The starting design was a 63-residue minibinder with two helices joined by a loop, lying along the N-terminal stretch of methyltransferase-like 26 isoform X1.

The target sequence was: MSNVILMMILLKSLMNSNMCKKINYPSAERNKFYILEVLQKHIDPKIPGKLLEIASGTGQQCVYFASKFPKILFQPSEIEDQMFDSIKAYAVEAISKNVKNPVKIDVNTDPCQWGIDFDYDYVLNVNMFHVTPISCSIGFFKNCSKILKSNGLLFTYGPYANNGVLTPQSNIDFDKHIRQRDPNCGVRDIQDLRHYANECGIILQIIYDLPANNKCLVWKKEVK

The starting binder was: SFTIKEQLNIQKQRKKLLKQMDDLEANMGKMSDKEYERKAFKIARKAMKWLKIAKKYHKWRNQ

Here is the predicted structure of the unmutated complex.
């Protein structure tokens, strides 16, 4: 085998390494600690379970949370496959081997098409609602309710208005910015989200105020 | 530091170069060794430049 063929094999191998595939969002590195604190208040790490992550982004947070919950199986997902190489590269590094390969999920589709079982204890969503049409907020509750067990929990992190009030000014400015880029986007109101969730038997339990003017909302699926 | 747009471009260029390598490999039997080596060195120079960028990005990401 010529030295040139060996060189090409080596270059191809280096370019396919996990270090070359990962994408890092600095904001996700900052907010992961605050999200973890909320998860730890509501999830017992000693009890086996399953967590579906909707809109996993790069996968960097998923692997971090999985390292703190070794008995929980994490299922990352994205609507498009642009991030799947990054998600897979993080997932393969999970020390407890408890992060699955990503699945393609559009929350507006029937969960039977998602390629997952209907037996989840938890659902997590970070920063999706304000950067998607309102149908994705409605679809999130409608379709994740079908995946979730009775008494299962949902965690939704991001900026939120409450009862028509958005604070502080930086959230108001951010809301204007994203609506200007796409009029279908915008910071969602907790009371509107409660309405959509209540239609699906999902009840808001608690609102955590977190740094960077964000909140984490904890929701529970009613026993039927 | 690396912006999200720069990171996405790094991935786009990685996939482009990998495709060029795969296309060259698939046509290896249709060219002379000398022609293969010329094309391979051209792609390799671009890949090595890309790997230097990827190494800087890796260090930034892990700091």

Structures and effects on binding all came from computation, with nothing measured. The binder's first helix ran from target Y25 back toward target M8, mixing hydrogen bonds, salt bridges and nonpolar contacts. Its second helix returned alongside, covering target V4, M7, L14 and M15 and ending near target P26. Each trial was made on the incumbent, the best design up to that point.

Trial 1 replaced M with I at position 21, in the first helix, where methionine touched target M8, K12 and M15. The replacement was predicted to be neutral and was not kept. Isoleucine reached only target M8, suggesting that methionine's longer reach added little.

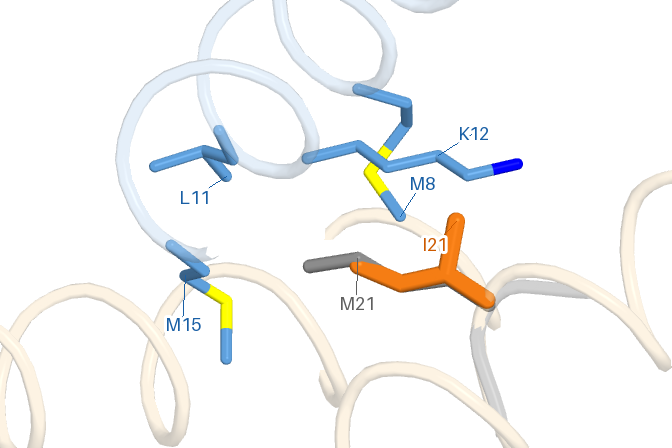
M to I at binder position 21 near target M8, L11, K12 and M15, with the old side chain gray, the new one orange and target residues blue. Each close-up shows one of several predicted models, with close polar atoms joined by dashes; some don't hold up in repeat predictions, and the text doesn't count them.

Trial 2 changed L to M at position 24, a first-helix residue that only grazed target M8. By the model, binding was about as likely as before, so leucine stayed. Methionine found no lasting contact, as might be expected at the margin of an interface.

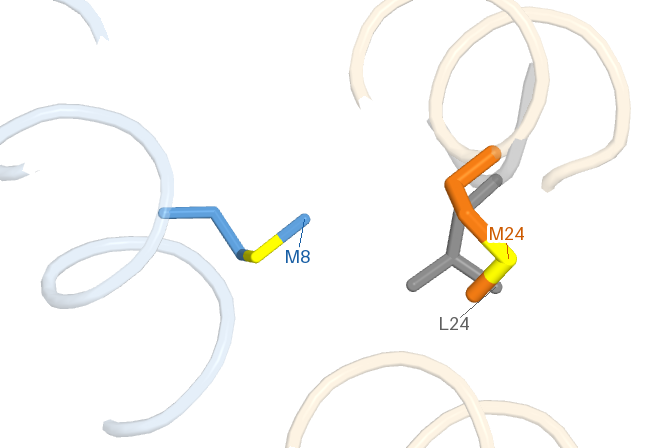
L to M at binder position 24, beside target M8.

In trial 3, the replacement was Y to A at position 36, where the second helix rested against target V4 and I5. This was predicted to be neutral, and the incumbent stood. Alanine just brushed target I5, while binder L24 settled against target M8 and binder E37 hydrogen-bonded to target S2. Such adjustments may have made up for the missing ring.

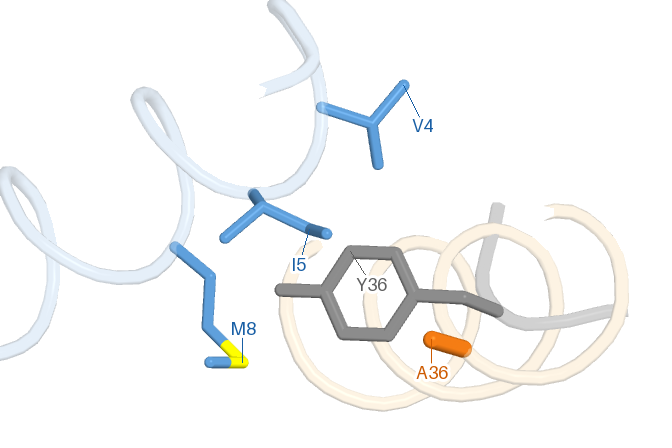
Y to A at binder position 36, with target V4, I5 and M8.

Trial 4 took the next residue, changing E to Y at position 37, which touched target V4. The model found binding no more or less likely, and glutamate remained. Tyrosine met the same valine, so this spot seemed indifferent to whether the side chain was acidic or aromatic.

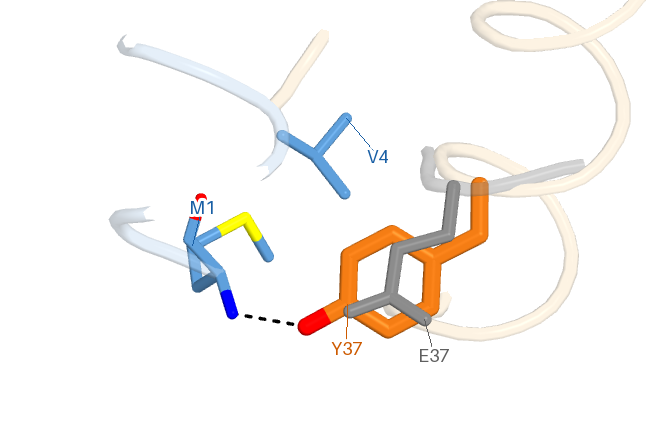
E to Y at binder position 37, near target M1 and V4.

Trial 5 combined E to T at position 6 with Y to F at position 57. The glutamate, in the first helix, had no regular partner on the target; the tyrosine, in the second, hydrogen-bonded to the backbone of target K22 and N24. The pair was predicted to be beneficial and entered the incumbent. Threonine made no lasting contact either. Phenylalanine, lacking the hydroxyl, only skimmed those two residues, and binder R61 lost its hydrogen bond to the backbone of target M19. The contacts did not explain the gain, and neither replacement could be credited alone.

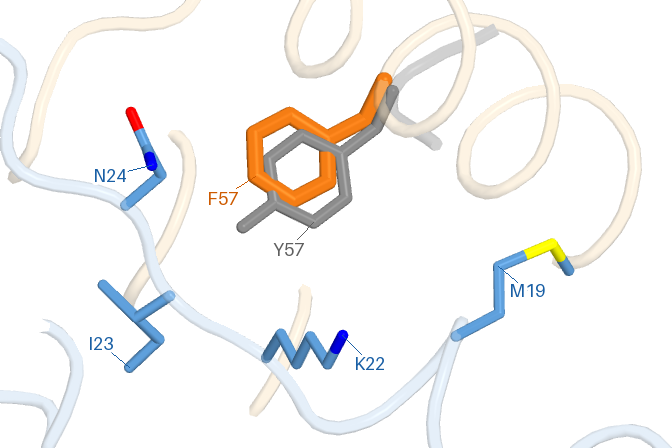
Y to F at binder position 57, with target M19, K22, I23 and N24.

Trial 6 changed I to P at position 4, near the start of the first helix and against target Y25. This design was more likely to bind, by the model, and became the incumbent. Proline kept the contact, and binder R14 gained one with target C20. Proline is often comfortable in a helix's first turn and sits well against aromatic rings, either of which may have helped.

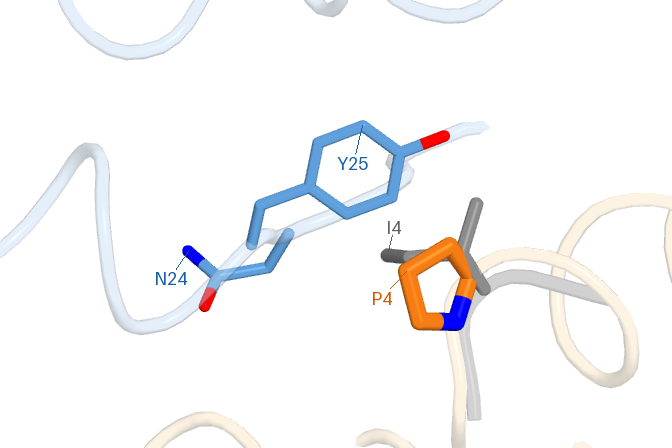
I to P at binder position 4, beside target N24 and Y25.

Trial 7 replaced R with Y at position 61, near the end of the second helix, where arginine lay against target K22 and N24. The prediction was beneficial, and tyrosine was carried forward. It touched target N24 alone. The starting design had placed the arginine's positive charge close to that of target K22, so relief of repulsion was a plausible reason.

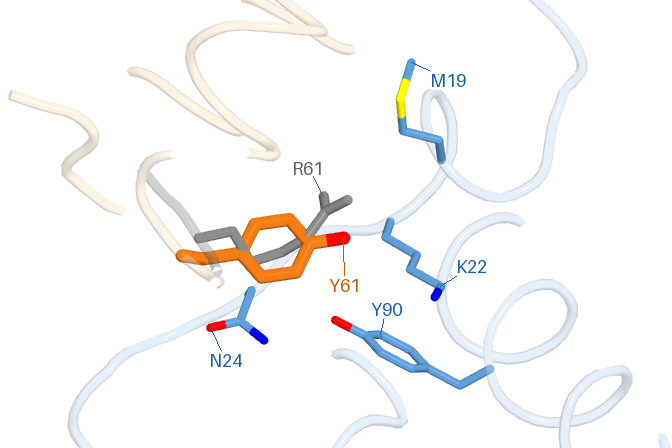
R to Y at binder position 61, with target M19, K22, N24 and Y90.

Trial 8 changed F to Q at position 57, whose ring by then rested on target N24. Predicted to be neutral, it was not adopted. Glutamine only grazed target K22, but binder Y61 reached target I23 and hydrogen-bonded to the backbone of target K22 and N24. The neighboring tyrosine may have compensated.

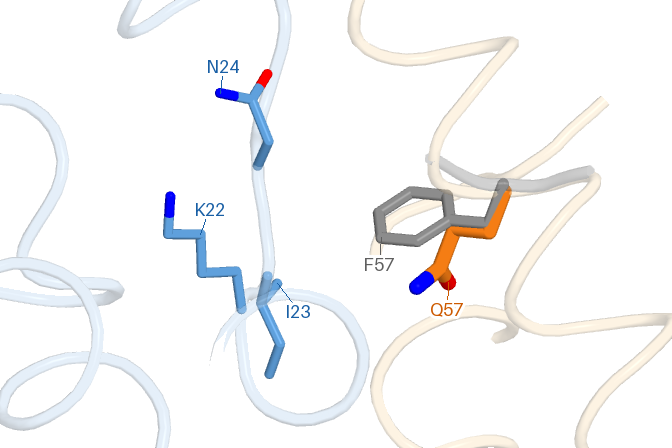
F to Q at binder position 57, near target K22, I23 and N24.

Trial 9 paired D to H at position 22 with Y to F at position 36. The aspartate, in the first helix, formed a salt bridge with target K12, and the tyrosine touched target M1, V4 and I5. Together they left the modelled likelihood of binding about the same, and neither was kept. Histidine made no persistent contact, and phenylalanine only brushed target V4 and I5. Binder E25 still paired with target K12, which may have made the aspartate dispensable.

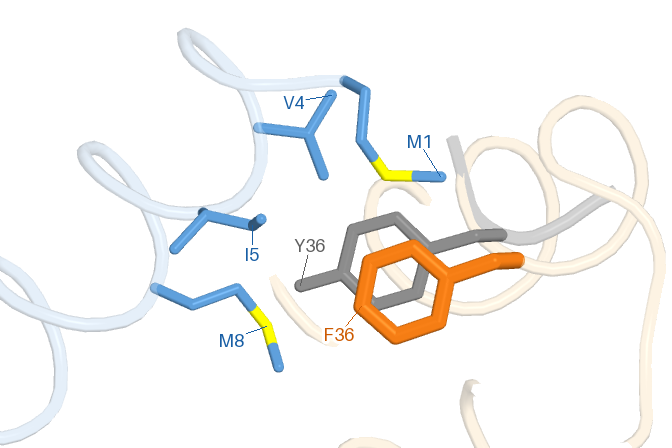
Y to F at binder position 36, with target M1, V4, I5 and M8.

In trial 10, the replacement was Q to R at position 7. This first-helix glutamine lay against target I23 and Y25 and hydrogen-bonded to the backbone of target N24. The variant was far less likely to bind, by the model, and was dropped. Arginine retained all those contacts, so they did not explain the loss. Its extra length or positive charge may have suited the site poorly.

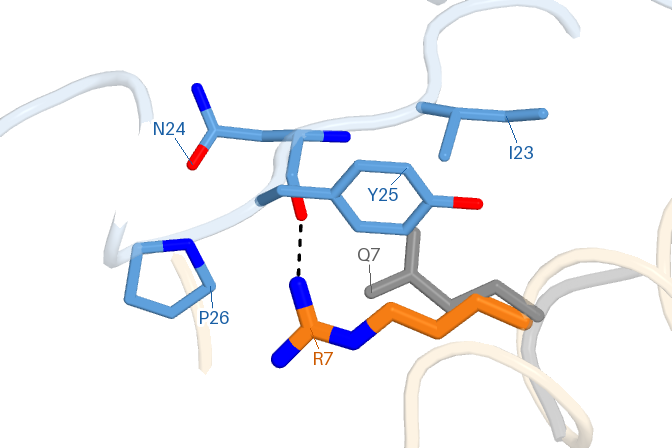
Q to R at binder position 7, with target I23, N24, Y25 and P26.

Trial 11 changed R to Q at position 14, midway along the first helix. Arginine touched target M15 and C20, hydrogen-bonded to the backbone of that methionine, and formed a salt bridge with target D85. The replacement was predicted to be strongly deleterious, so arginine stayed. Glutamine kept the hydrogen bond and met target M19, but lost target C20 and the salt bridge. Binder K15 paired with target D85 instead, apparently an inadequate substitute.

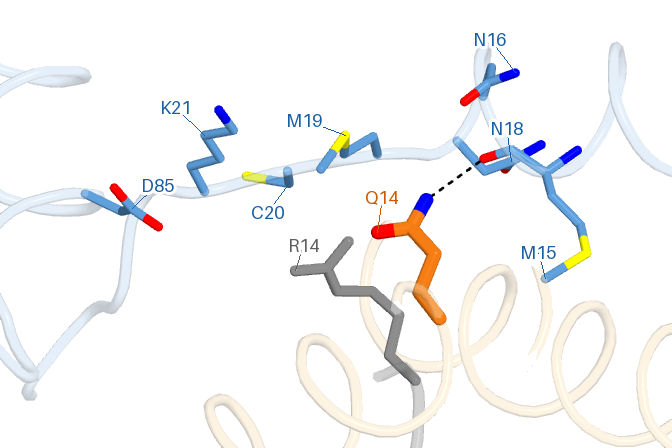
R to Q at binder position 14, among target M15, N16, N18, M19, C20, K21 and D85.

Trial 12 replaced F with L at position 41, where the second helix covered target V4 and M7. The predicted effect was neutral, and the incumbent was unchanged. Leucine held only target M7, suggesting that a smaller hydrophobic side chain was enough.

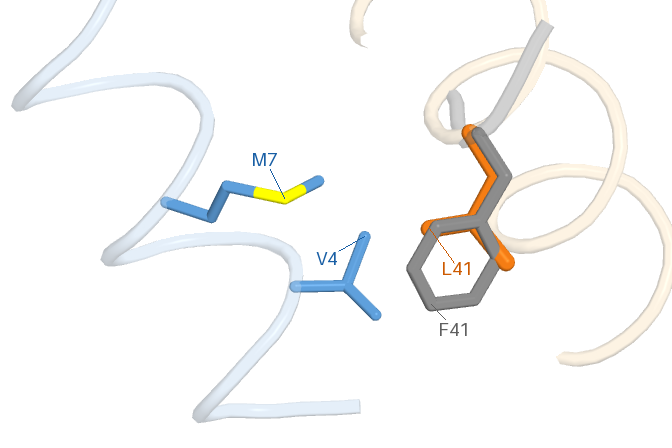
F to L at binder position 41, beside target V4 and M7.

Trial 13 combined P to I at position 4 with W to F at position 50. Proline touched target Y25, while tryptophan, in the second helix, lay against target M15 and C20. By the model, the result was less likely to bind, and both were rejected. The new residues kept the same partners, though binder Q7 lost touch with target Y25. Undoing the proline from trial 6 could have accounted for the decline, leaving the effect of the smaller ring at position 50 unresolved.

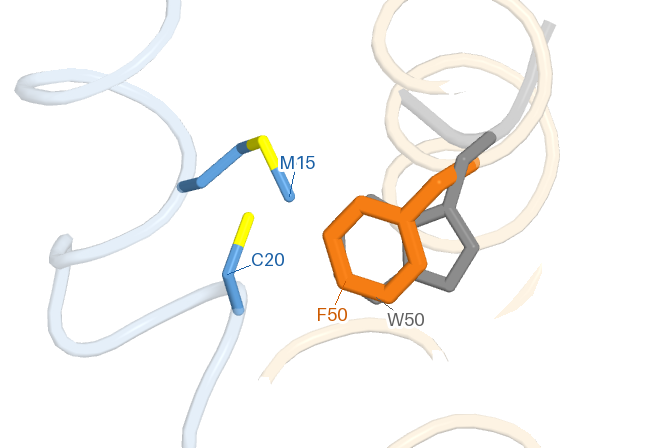
W to F at binder position 50, with target M15 and C20.

Trial 14 changed Q to S at position 7, the glutamine that spanned target I23, N24 and Y25. A strongly deleterious effect was predicted, and glutamine was retained. Serine hardly reached those residues and lost the backbone hydrogen bond, probably because it was too short. Taken with the arginine result, this suggested a site that needed a neutral polar side chain of about glutamine's length.

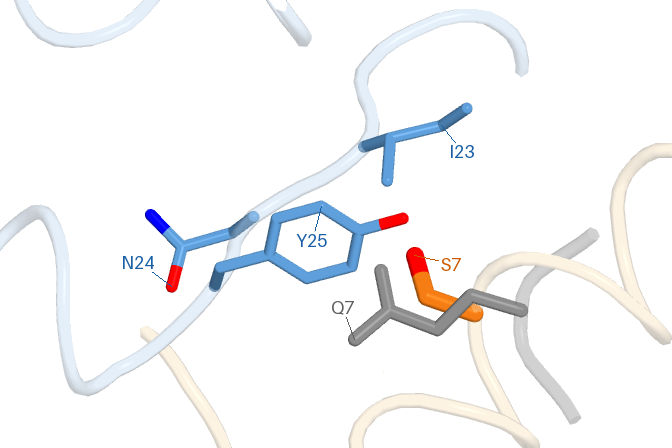
Q to S at binder position 7, near target I23, N24 and Y25.

Trial 15 joined L to A at position 18 with D to F at position 33. The first-helix leucine touched target K12, M15 and N16, and the second-helix aspartate touched target M1. The pair was predicted to be deleterious and was set aside. Phenylalanine reached target S2, V4 and I5, but alanine only grazed target M15, and binder R14 lost its backbone hydrogen bond to that residue. A gap near the middle of the interface may have outweighed new contact at its edge, although neither replacement was tried alone.

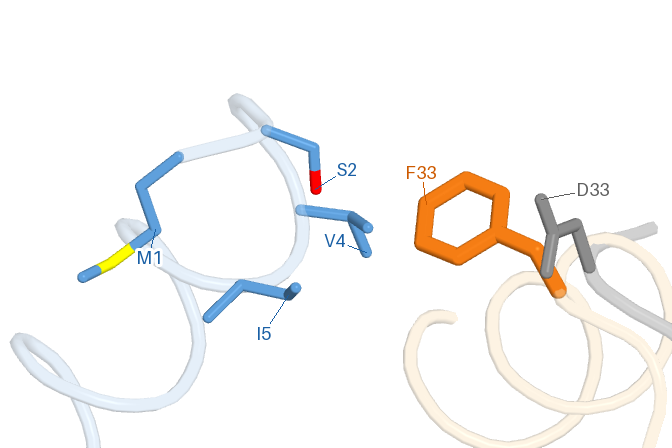
D to F at binder position 33, with target M1, S2, V4 and I5.

Trial 16 replaced R with L at position 14, the arginine linking target M15, C20 and D85. The model made this design much less likely to bind, and it was discarded. Leucine still touched target M15 and C20, but could form neither the hydrogen bond nor the salt bridge, and binder K15 again took up target D85. Glutamine and leucine each preserved part of arginine's role, so their shared lack of its charge and reach was the likeliest cause.

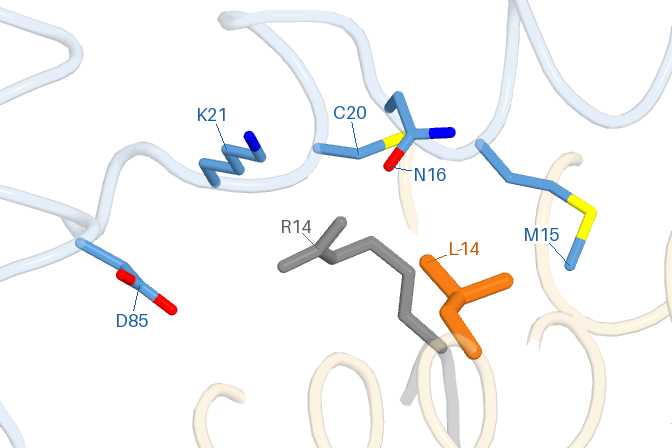
R to L at binder position 14, with target M15, N16, C20, K21 and D85.

Trial 17 changed F to M at position 57, next to target N24. This was predicted to be neutral, and phenylalanine stayed. Methionine only skimmed target K22, while binder Y61 hydrogen-bonded to that residue's backbone and touched target I23. As with glutamine, the neighbor appeared able to fill in.

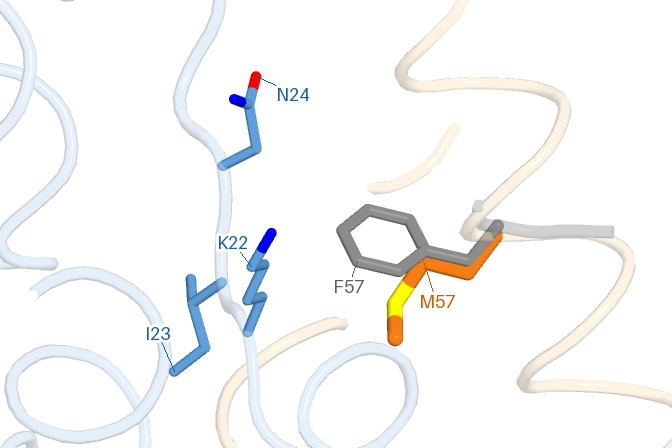
F to M at binder position 57, near target K22, I23 and N24.

The best design overall was the incumbent from trial 7, carrying I to P at position 4, E to T at position 6, Y to F at position 57 and R to Y at position 61. By the model, it was far more likely to bind than the starting design, and its interface was predicted with confidence.

Its sequence was: SFTPKTQLNIQKQRKKLLKQMDDLEANMGKMSDKEYERKAFKIARKAMKWLKIAKKFHKWYNQ

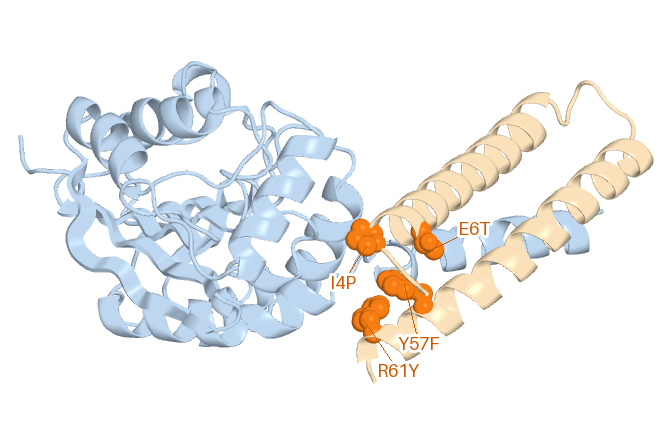
The whole final complex, with the target pale blue, the binder pale orange and side chains that differ from the start as orange spheres.

Against this target, the predictions most clearly favored two polar residues in the binder's first helix: glutamine at position 7, hydrogen-bonded to the backbone of target N24, and arginine at position 14, reaching both the backbone of target M15 and the carboxylate of target D85. They also favored proline at position 4 against target Y25, and tyrosine over arginine at position 61 near target K22. Large hydrophobic side chains at positions 18 and 50, around target M15, looked worth keeping, though that evidence came only from paired replacements. Binder positions 21, 24, 36, 37 and 41, facing the target's first few helical turns, tolerated the replacements tried, and position 57 accepted phenylalanine, glutamine or methionine. The things to avoid, by the model, were a short or positively charged side chain at position 7, an uncharged one at position 14 and, more tentatively, positive charge beside target K22.